A nanobody against the ATP synthase epsilon chain

The surface this nanobody covers on its target, the ATP synthase epsilon chain from Rhodobacterales, consists mainly of beta strands and adjoining loops, where nonpolar side chains lie among polar and charged ones.

Target sequence: MADMMQFDLVSPERKLASGQVRAVQIPGADGDLTAMPEHAATITTLRPGVLTSEGPEGETRFVVTGGFAEITPQGTSVLAERAFPADAEGRAALDVILQEMRSKAANNSGPDKDALDKAADDLERAIASIS

Starting nanobody: QVQLVETGGGLVQPGGSLRLSCAASGFTFSDNIMGWARQVPGKGLEWVSYIFPSGFTYYQDSVKGRFTISRDNAKSTVYLQMNSLKPEDTAVYYCATIRLGGGPDEGGISWGQGTQVTVSS

Predicted complex (target, then binder):
Amino acid sequence: MADMMQFDLVSPERKLASGQVRAVQIPGADGDLTAMPEHAATITTLRPGVLTSEGPEGETRFVVTGGFAEITPQGTSVLAERAFPADAEGRAALDVILQEMRSKAANNSGPDKDALDKAADDLERAIASIS
Amino acid sequence: QVQLVETGGGLVQPGGSLRLSCAASGFTFSDNIMGWARQVPGKGLEWVSYIFPSGFTYYQDSVKGRFTISRDNAKSTVYLQMNSLKPEDTAVYYCATIRLGGGPDEGGISWGQGTQVTVSS
Repeated sequence: MADMMQFDLVSPERKLASGQVRAVQIPGADGDLTAMPEHAATITTLRPGVLTSEGPEGETRFVVTGGFAEITPQGTSVLAERAFPADAEGRAALDVILQEMRSKAANNSGPDKDALDKAADDLERAIASIS
Repeated sequence: QVQLVETGGGLVQPGGSLRLSCAASGFTFSDNIMGWARQVPGKGLEWVSYIFPSGFTYYQDSVKGRFTISRDNAKSTVYLQMNSLKPEDTAVYYCATIRLGGGPDEGGISWGQGTQVTVSS
């Protein structure tokens, strides 16, 4: 009991996860972190990356494009801009998103382009990890 | 029974402003995350902004500095002030309430019916 916490992952289109887990690895914009039961309260924004939960049935991986996570001693809640299971269907949708990000970056300059390029690089690495 | 009713949409010229309102009932408003999402024609649904019970807010990059979310717990109402509107902001805007936690049979997202925002010359 004390080694589990509530995990929720939602996107505008659906609720991708809801249940008890031992840990969640979160791609935080200010640095990656692992949320566990009794974690001090924290809110972090997300970078594009792999979000991994460890539950009773093993590890489950998701790719998120952005959003934020609220971590408390009782659980972790992730509200993603876009999120998909790390599988073949998810990869197809994420490839389209990556193309959109690259196109947007190409139409920008300066710090805005740098930020878009960074996000696209992070997403590309996350997609590559699906295999 | 959760009920969310959006108002305030309409037609506006580029550079204009609109204020969306969402009146909520059927749940403890002050405990829930409230948010706005939008569906651009031919595309999927995307989050625009959230506001937590604590007052913490999140904005999608494309609307930062132009949109402001707020809530009035006494009136069980969430607002989205949209300034400097652009044609790309054209979408159906949905109010949402997000209840987290409680396990597999609890938590989730409830949606309103949506309000059309059109930004055009």

All structures and outcomes described here are computed predictions, and none comes from an experiment. Numbering is sequential along each chain and follows no antibody scheme.

At the start, the binder's CDR2 loop rests against target Ile43, Phe68 and Leu79, its CDR3 reaches Asp8 and Val10, and its framework covers Pro12. Each mutant is built on and compared with the baseline, the best design so far.

1. G101N with G103T is disfavored by the calculation. In the baseline's CDR3, the backbone of Gly101 hydrogen-bonds to target Asp8, and Gly103 grazes Ser18. The mutant cannot be placed reliably on the target. The loop may need glycine's conformational freedom at one or both sites.

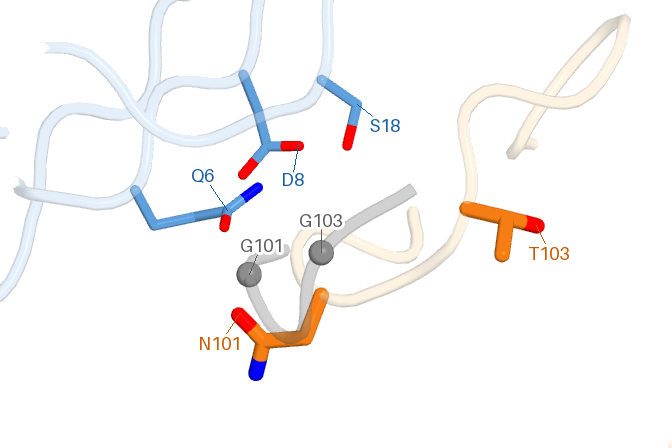
G101N and G103T near target Gln6, Asp8 and Ser18, with old residues gray, new ones orange and the target's blue. Here and below, any dashes link polar atoms that lie close in one sampled model; the text follows the consensus of the predictions, so the two can differ.

2. Y58R and P104G together are predicted to be harmful. Binder Tyr58 lies against target Gly67 and Phe68 and hydrogen-bonds to Glu81, whereas Pro104 only brushes Ser18. No dependable pose emerges. Losing the well-engaged tyrosine is the likelier cause, although the two effects are not separated.

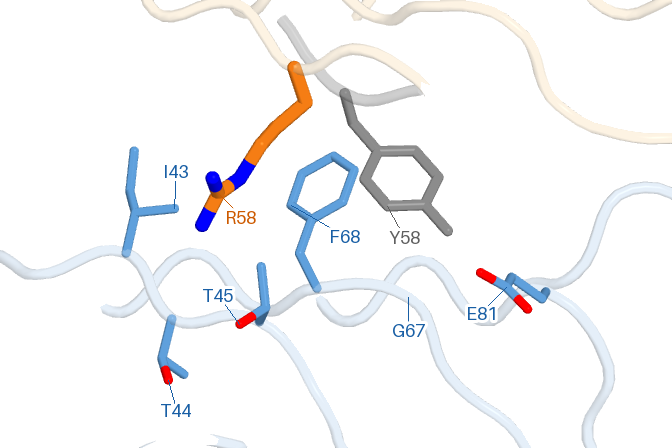
Y58R among target residues including Gly67, Phe68 and Glu81.

3. Combining F56Y with G108L is disfavored. Binder Phe56 rests on target Ile43, and Gly108 makes marginal contact with Lys15. The mutant's placement is uncertain, so a poorly accommodated hydroxyl and a crowded CDR3 both remain possible explanations.

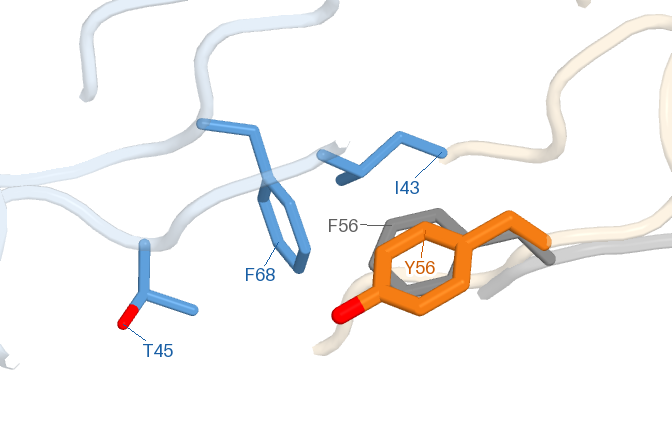
F56Y beside target Ile43, Thr45 and Phe68.

4. Y58H is predicted to be harmless but brings no gain, so the baseline keeps tyrosine. Histidine retains the contact with target Phe68 while giving up Gly67 and the hydrogen bond to Glu81. This suggests that a ring against Phe68 matters more than the tyrosine hydroxyl.

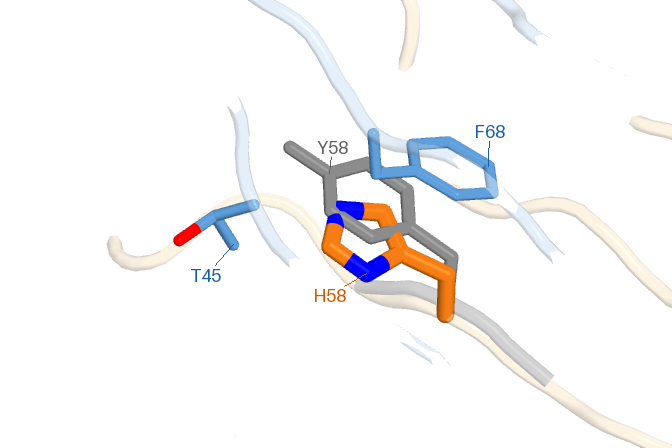
Y58H near target Thr45 and Phe68, with the old binder laid onto the new pose.

5. Y58R paired with I109V is disfavored by the calculation. The replacements remove the binder's ring beside target Phe68 and shorten a CDR3 side chain that covers Val10. Without a trustworthy model of the complex, their shares of the harm are unclear.

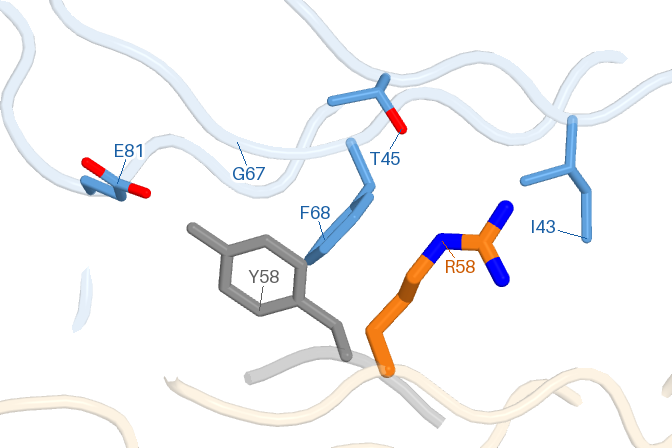
Y58R with target Ile43, Thr45, Gly67, Phe68 and Glu81.

6. For E106W with G107W, the predicted effect is harmful. Binder Glu106 scarcely reaches target Lys15, and Gly107 has no persistent partner. The mutant finds no convincing pose; perhaps two adjacent indole rings disturb the shape of CDR3.

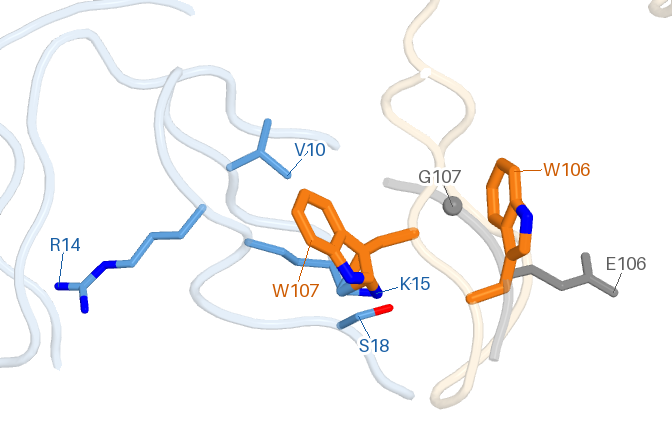
E106W and G107W near target Val10, Arg14, Lys15 and Ser18.

7. The mutant carrying Y50K and L100T is disfavored. Binder Tyr50 covers target Phe68 and Leu79, while Leu100 leans on Asp8. The new contacts cannot be assigned with confidence, but burying a lysine charge against two nonpolar side chains would plausibly be costly.

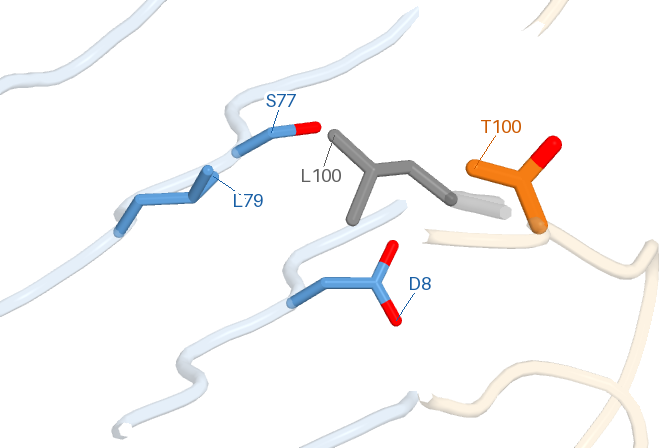
L100T near target Asp8, Ser77 and Leu79, with the mutant laid onto the earlier pose.

8. Y50W and T57E together are predicted to be helpful, and both enter the baseline. Binder Trp50 keeps target Leu79 but loses Phe68 in this model, and Tyr58 parts from Gly67. Neither residue at binder position 57 steadily touches the target. The larger indole may suit the nonpolar surface, but the contacts do not explain the gain or show which replacement supplies it.

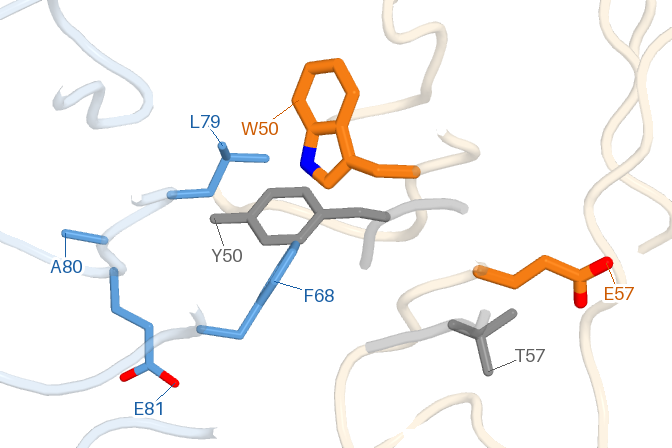
Y50W and T57E with target Phe68, Leu79, Ala80 and Glu81.

9. Y58M with L100Q is strongly disfavored by the calculation. In the baseline, Tyr58 meets target Phe68 and Leu100 meets Asp8; the mutant has no reliable pose. Flexible methionine may be a poor substitute for a flat ring, though the polar glutamine could also contribute.

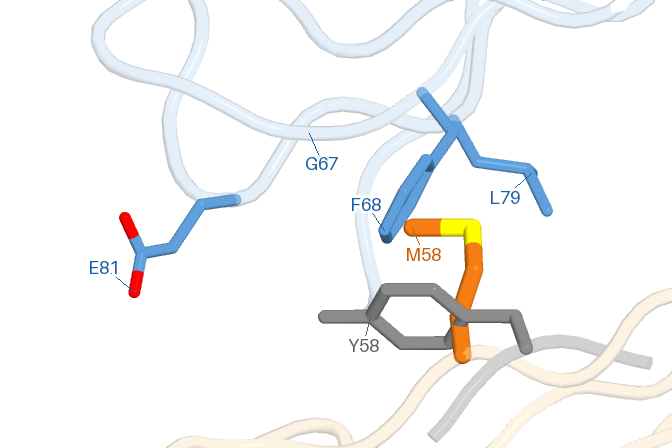
Y58M near target Gly67, Phe68, Leu79 and Glu81.

10. I33N is strongly favored and is carried forward. In this comparison, neither isoleucine nor asparagine at this CDR1 site holds a lasting target contact. Elsewhere, binder Leu45, Trp47 and Phe56 gain contacts with target Pro12, Leu79 and Ala41, respectively, while binder Phe52 leaves Leu79. The benefit therefore seems indirect, perhaps arising because neighboring side chains can settle differently.

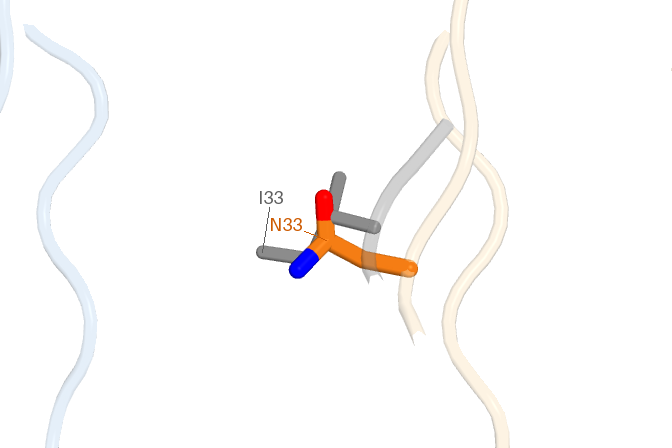
I33N, with no target residue close enough to be drawn.

11. Y58R and P104G, applied to this baseline, are predicted to be very harmful. Binder Arg58 still touches target Phe68 and adds a hydrogen bond to Thr45, while position 104 loses its faint contacts with Lys15 and Ser18. Binder Leu100 gains target Gln6 and Gly75, but Trp47 loses Ser11 and its hydrogen bond to the Ala80 backbone, and the bond from binder Ser54 to Glu70 breaks. These losses appear to outweigh the gains.

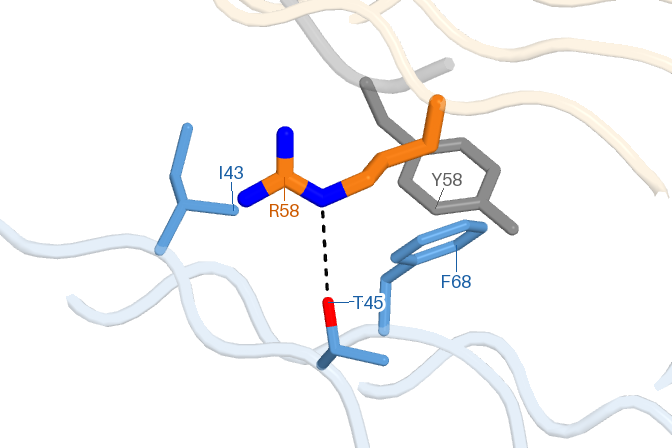
Y58R beside target Ile43, Thr45 and Phe68.

12. Combining I98V with L100I is favored by the calculation, and the mutant becomes the baseline. Binder Val98 reaches target Val10 and Leu79 just as isoleucine does, and Ile100 keeps Asp8 while releasing Ser77. The contacts offer no clear explanation. Beta-branched residues at both sites might support an extended CDR3 backbone beside the target's strands.

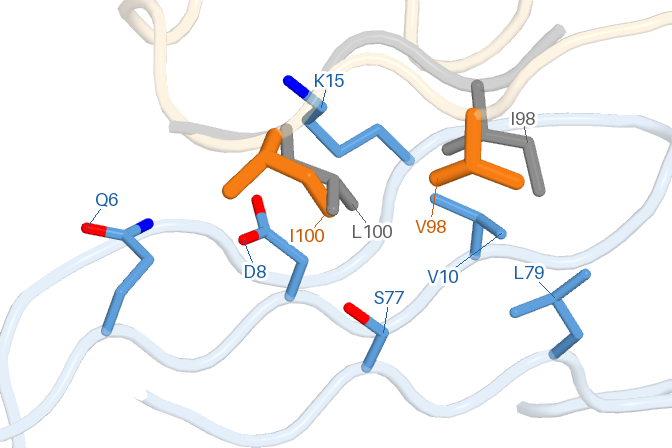
I98V and L100I among target residues including Asp8, Val10, Ser77 and Leu79.

13. For F56L with R99V, the predicted effect is helpful, and both are kept. Binder Leu56 preserves the contacts with target Ala41, Thr42 and Ile43, so a ring seems unnecessary there. Whereas binder Arg99 only skims Asp8 and Lys15, Val99 forms a backbone hydrogen bond to Lys15. Binder Tyr58 also gains Ile43, although framework Lys43 approaches the like charge of target Lys104. Removing a positive charge near Lys15 may help, but neither replacement is tested alone.

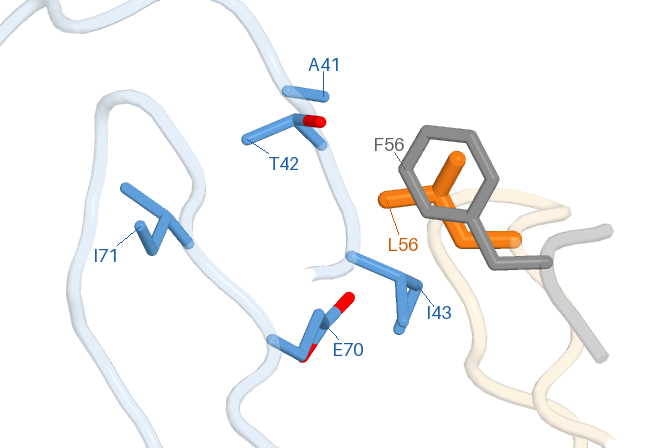
F56L near target Ala41, Thr42, Ile43, Glu70 and Ile71.

14. Y58S is strongly disfavored. Serine still touches target Ile43 and Phe68, while binder Trp47 loses its packing against Ala80 and Ile109 gains Pro12. Keeping the same neighbors is apparently not enough: the small, polar serine probably buries much less of their surface than tyrosine does.

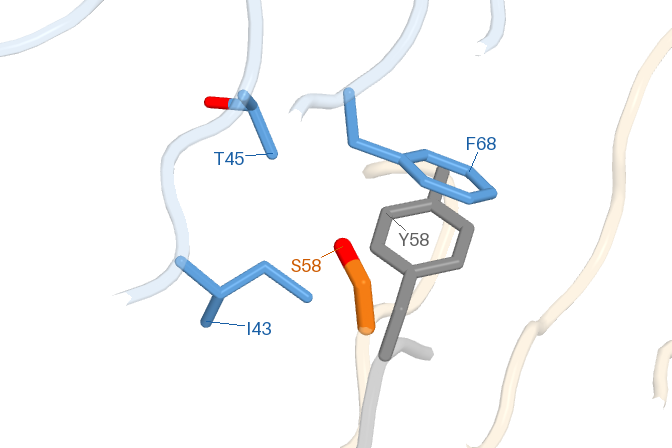
Y58S with target Ile43, Thr45 and Phe68.

15. S54I together with Y58K is predicted to be very harmful. Binder position 54 trades its hydrogen bond with target Glu70 for contact with Ile43, and binder Asn33 bonds to Glu70 instead. Lys58 keeps target Phe68 and bonds to Thr45, but loses Ile43. Although binder Lys43 moves clear of target Lys104, Trp47 loses Ser11 and its bond to the Leu79 backbone. As with arginine, a long cation at position 58 may unsettle the framework's fit.

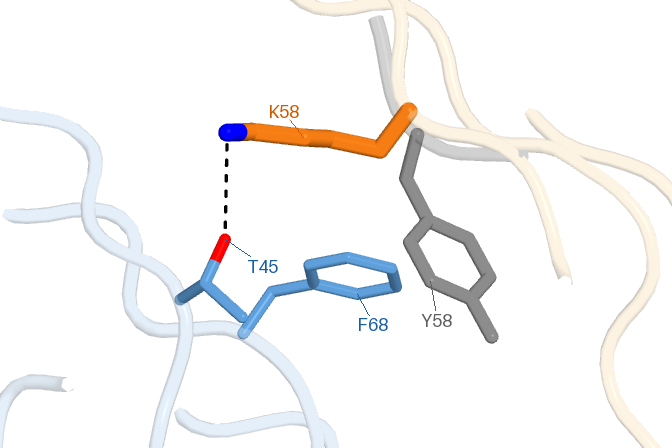
Y58K near target Thr45 and Phe68, with the old binder laid onto the new pose.

16. The mutant carrying W50F and Y58I is disfavored by the calculation. Binder Phe50 touches target Phe68 and Leu79, as Trp50 does in this baseline, and Ile58 adds Thr44 and Thr45 to tyrosine's partners. Binder Gln60 and Gly103 also gain contacts. However, Trp47 loses packing against target Ser11 and Ala80, binder Phe52 leaves Phe68, and binder Glu46 nears the like charge of target Glu81. The new contacts seem to come at the expense of established aromatic packing.

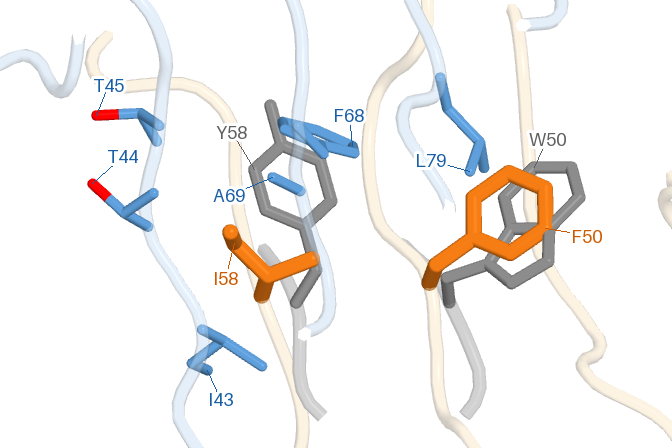
W50F and Y58I among target residues including Ile43, Thr45, Phe68 and Leu79.

17. Y58R alone is strongly disfavored. Arginine holds target Phe68 but loses Ile43, and binder Trp47 again gives up Ser11, along with its bond to the Leu79 backbone. Neither a new backbone bond from binder Glu106 to target Lys15 nor the separation of binder Lys43 from target Lys104 compensates. This replacement could thus account for much of the harm in the earlier pairs containing it.

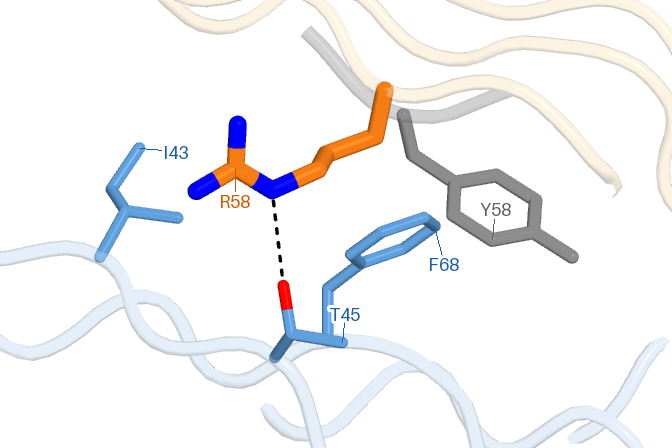
Y58R near target Ile43, Thr45 and Phe68, with the old binder laid onto the new pose.

18. S54G with G103R is predicted to be roughly neutral, and the baseline stands. Binder Gly54 loses the hydrogen bond to target Glu70, and Arg103 lacks even glycine's slight contact with Lys15. The serine's bond appears dispensable, unless the two replacements offset each other.

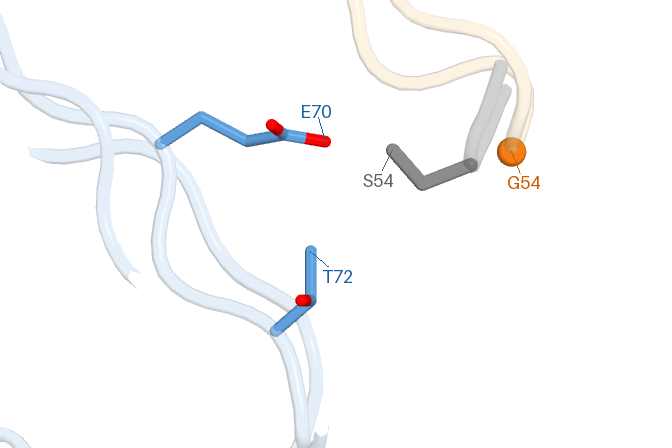
S54G beside target Glu70 and Thr72.

The best design overall is mutant 13, which carries I33N, Y50W, F56L, T57E, I98V, R99V and L100I. The calculation strongly favors it over the starting nanobody and models its interface with confidence.

Final sequence: QVQLVETGGGLVQPGGSLRLSCAASGFTFSDNNMGWARQVPGKGLEWVSWIFPSGLEYYQDSVKGRFTISRDNAKSTVYLQMNSLKPEDTAVYYCATVVIGGGPDEGGISWGQGTQVTVSS

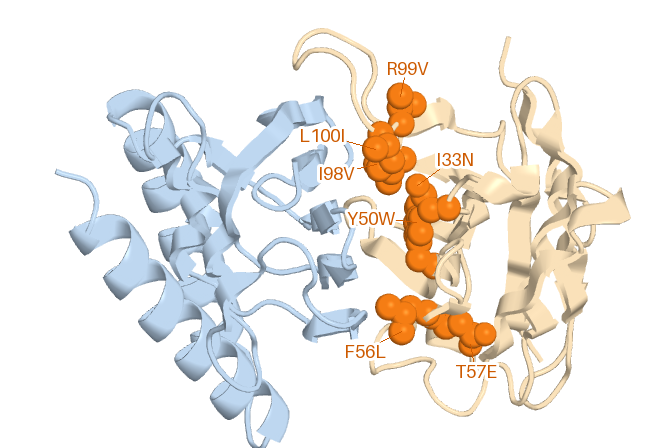
The whole final complex, with the target pale blue, the binder pale orange and side chains that differ from the start as orange spheres.

Against this target, the predictions favor an aromatic cluster, binder Trp47, Trp50, Phe52 and Tyr58, over the nonpolar patch of target Ile43, Phe68 and Leu79, with leucine sufficient at binder position 56. Trp47 also hydrogen-bonds to the target backbone and joins framework Leu45 and Trp111 around target Pro12. At binder position 33, asparagine is preferred to isoleucine, apparently for indirect reasons.

In CDR3, the favored arrangement has branched nonpolar residues at positions 98 to 100 and 109, along target Asp8, Val10 and Lys15. The backbones of binder Val99, Gly101 and Gly102 between them supply hydrogen bonds to target Asp8, Lys15 and Ser18.

The predictions argue most clearly against removing the ring at binder position 58: histidine is tolerated in the starting design, but every mutant with a nonaromatic residue there fares worse. Paired replacements also suggest, less firmly, avoiding lysine at position 50, the loss of Gly101 and bulky residues at positions 106 to 108.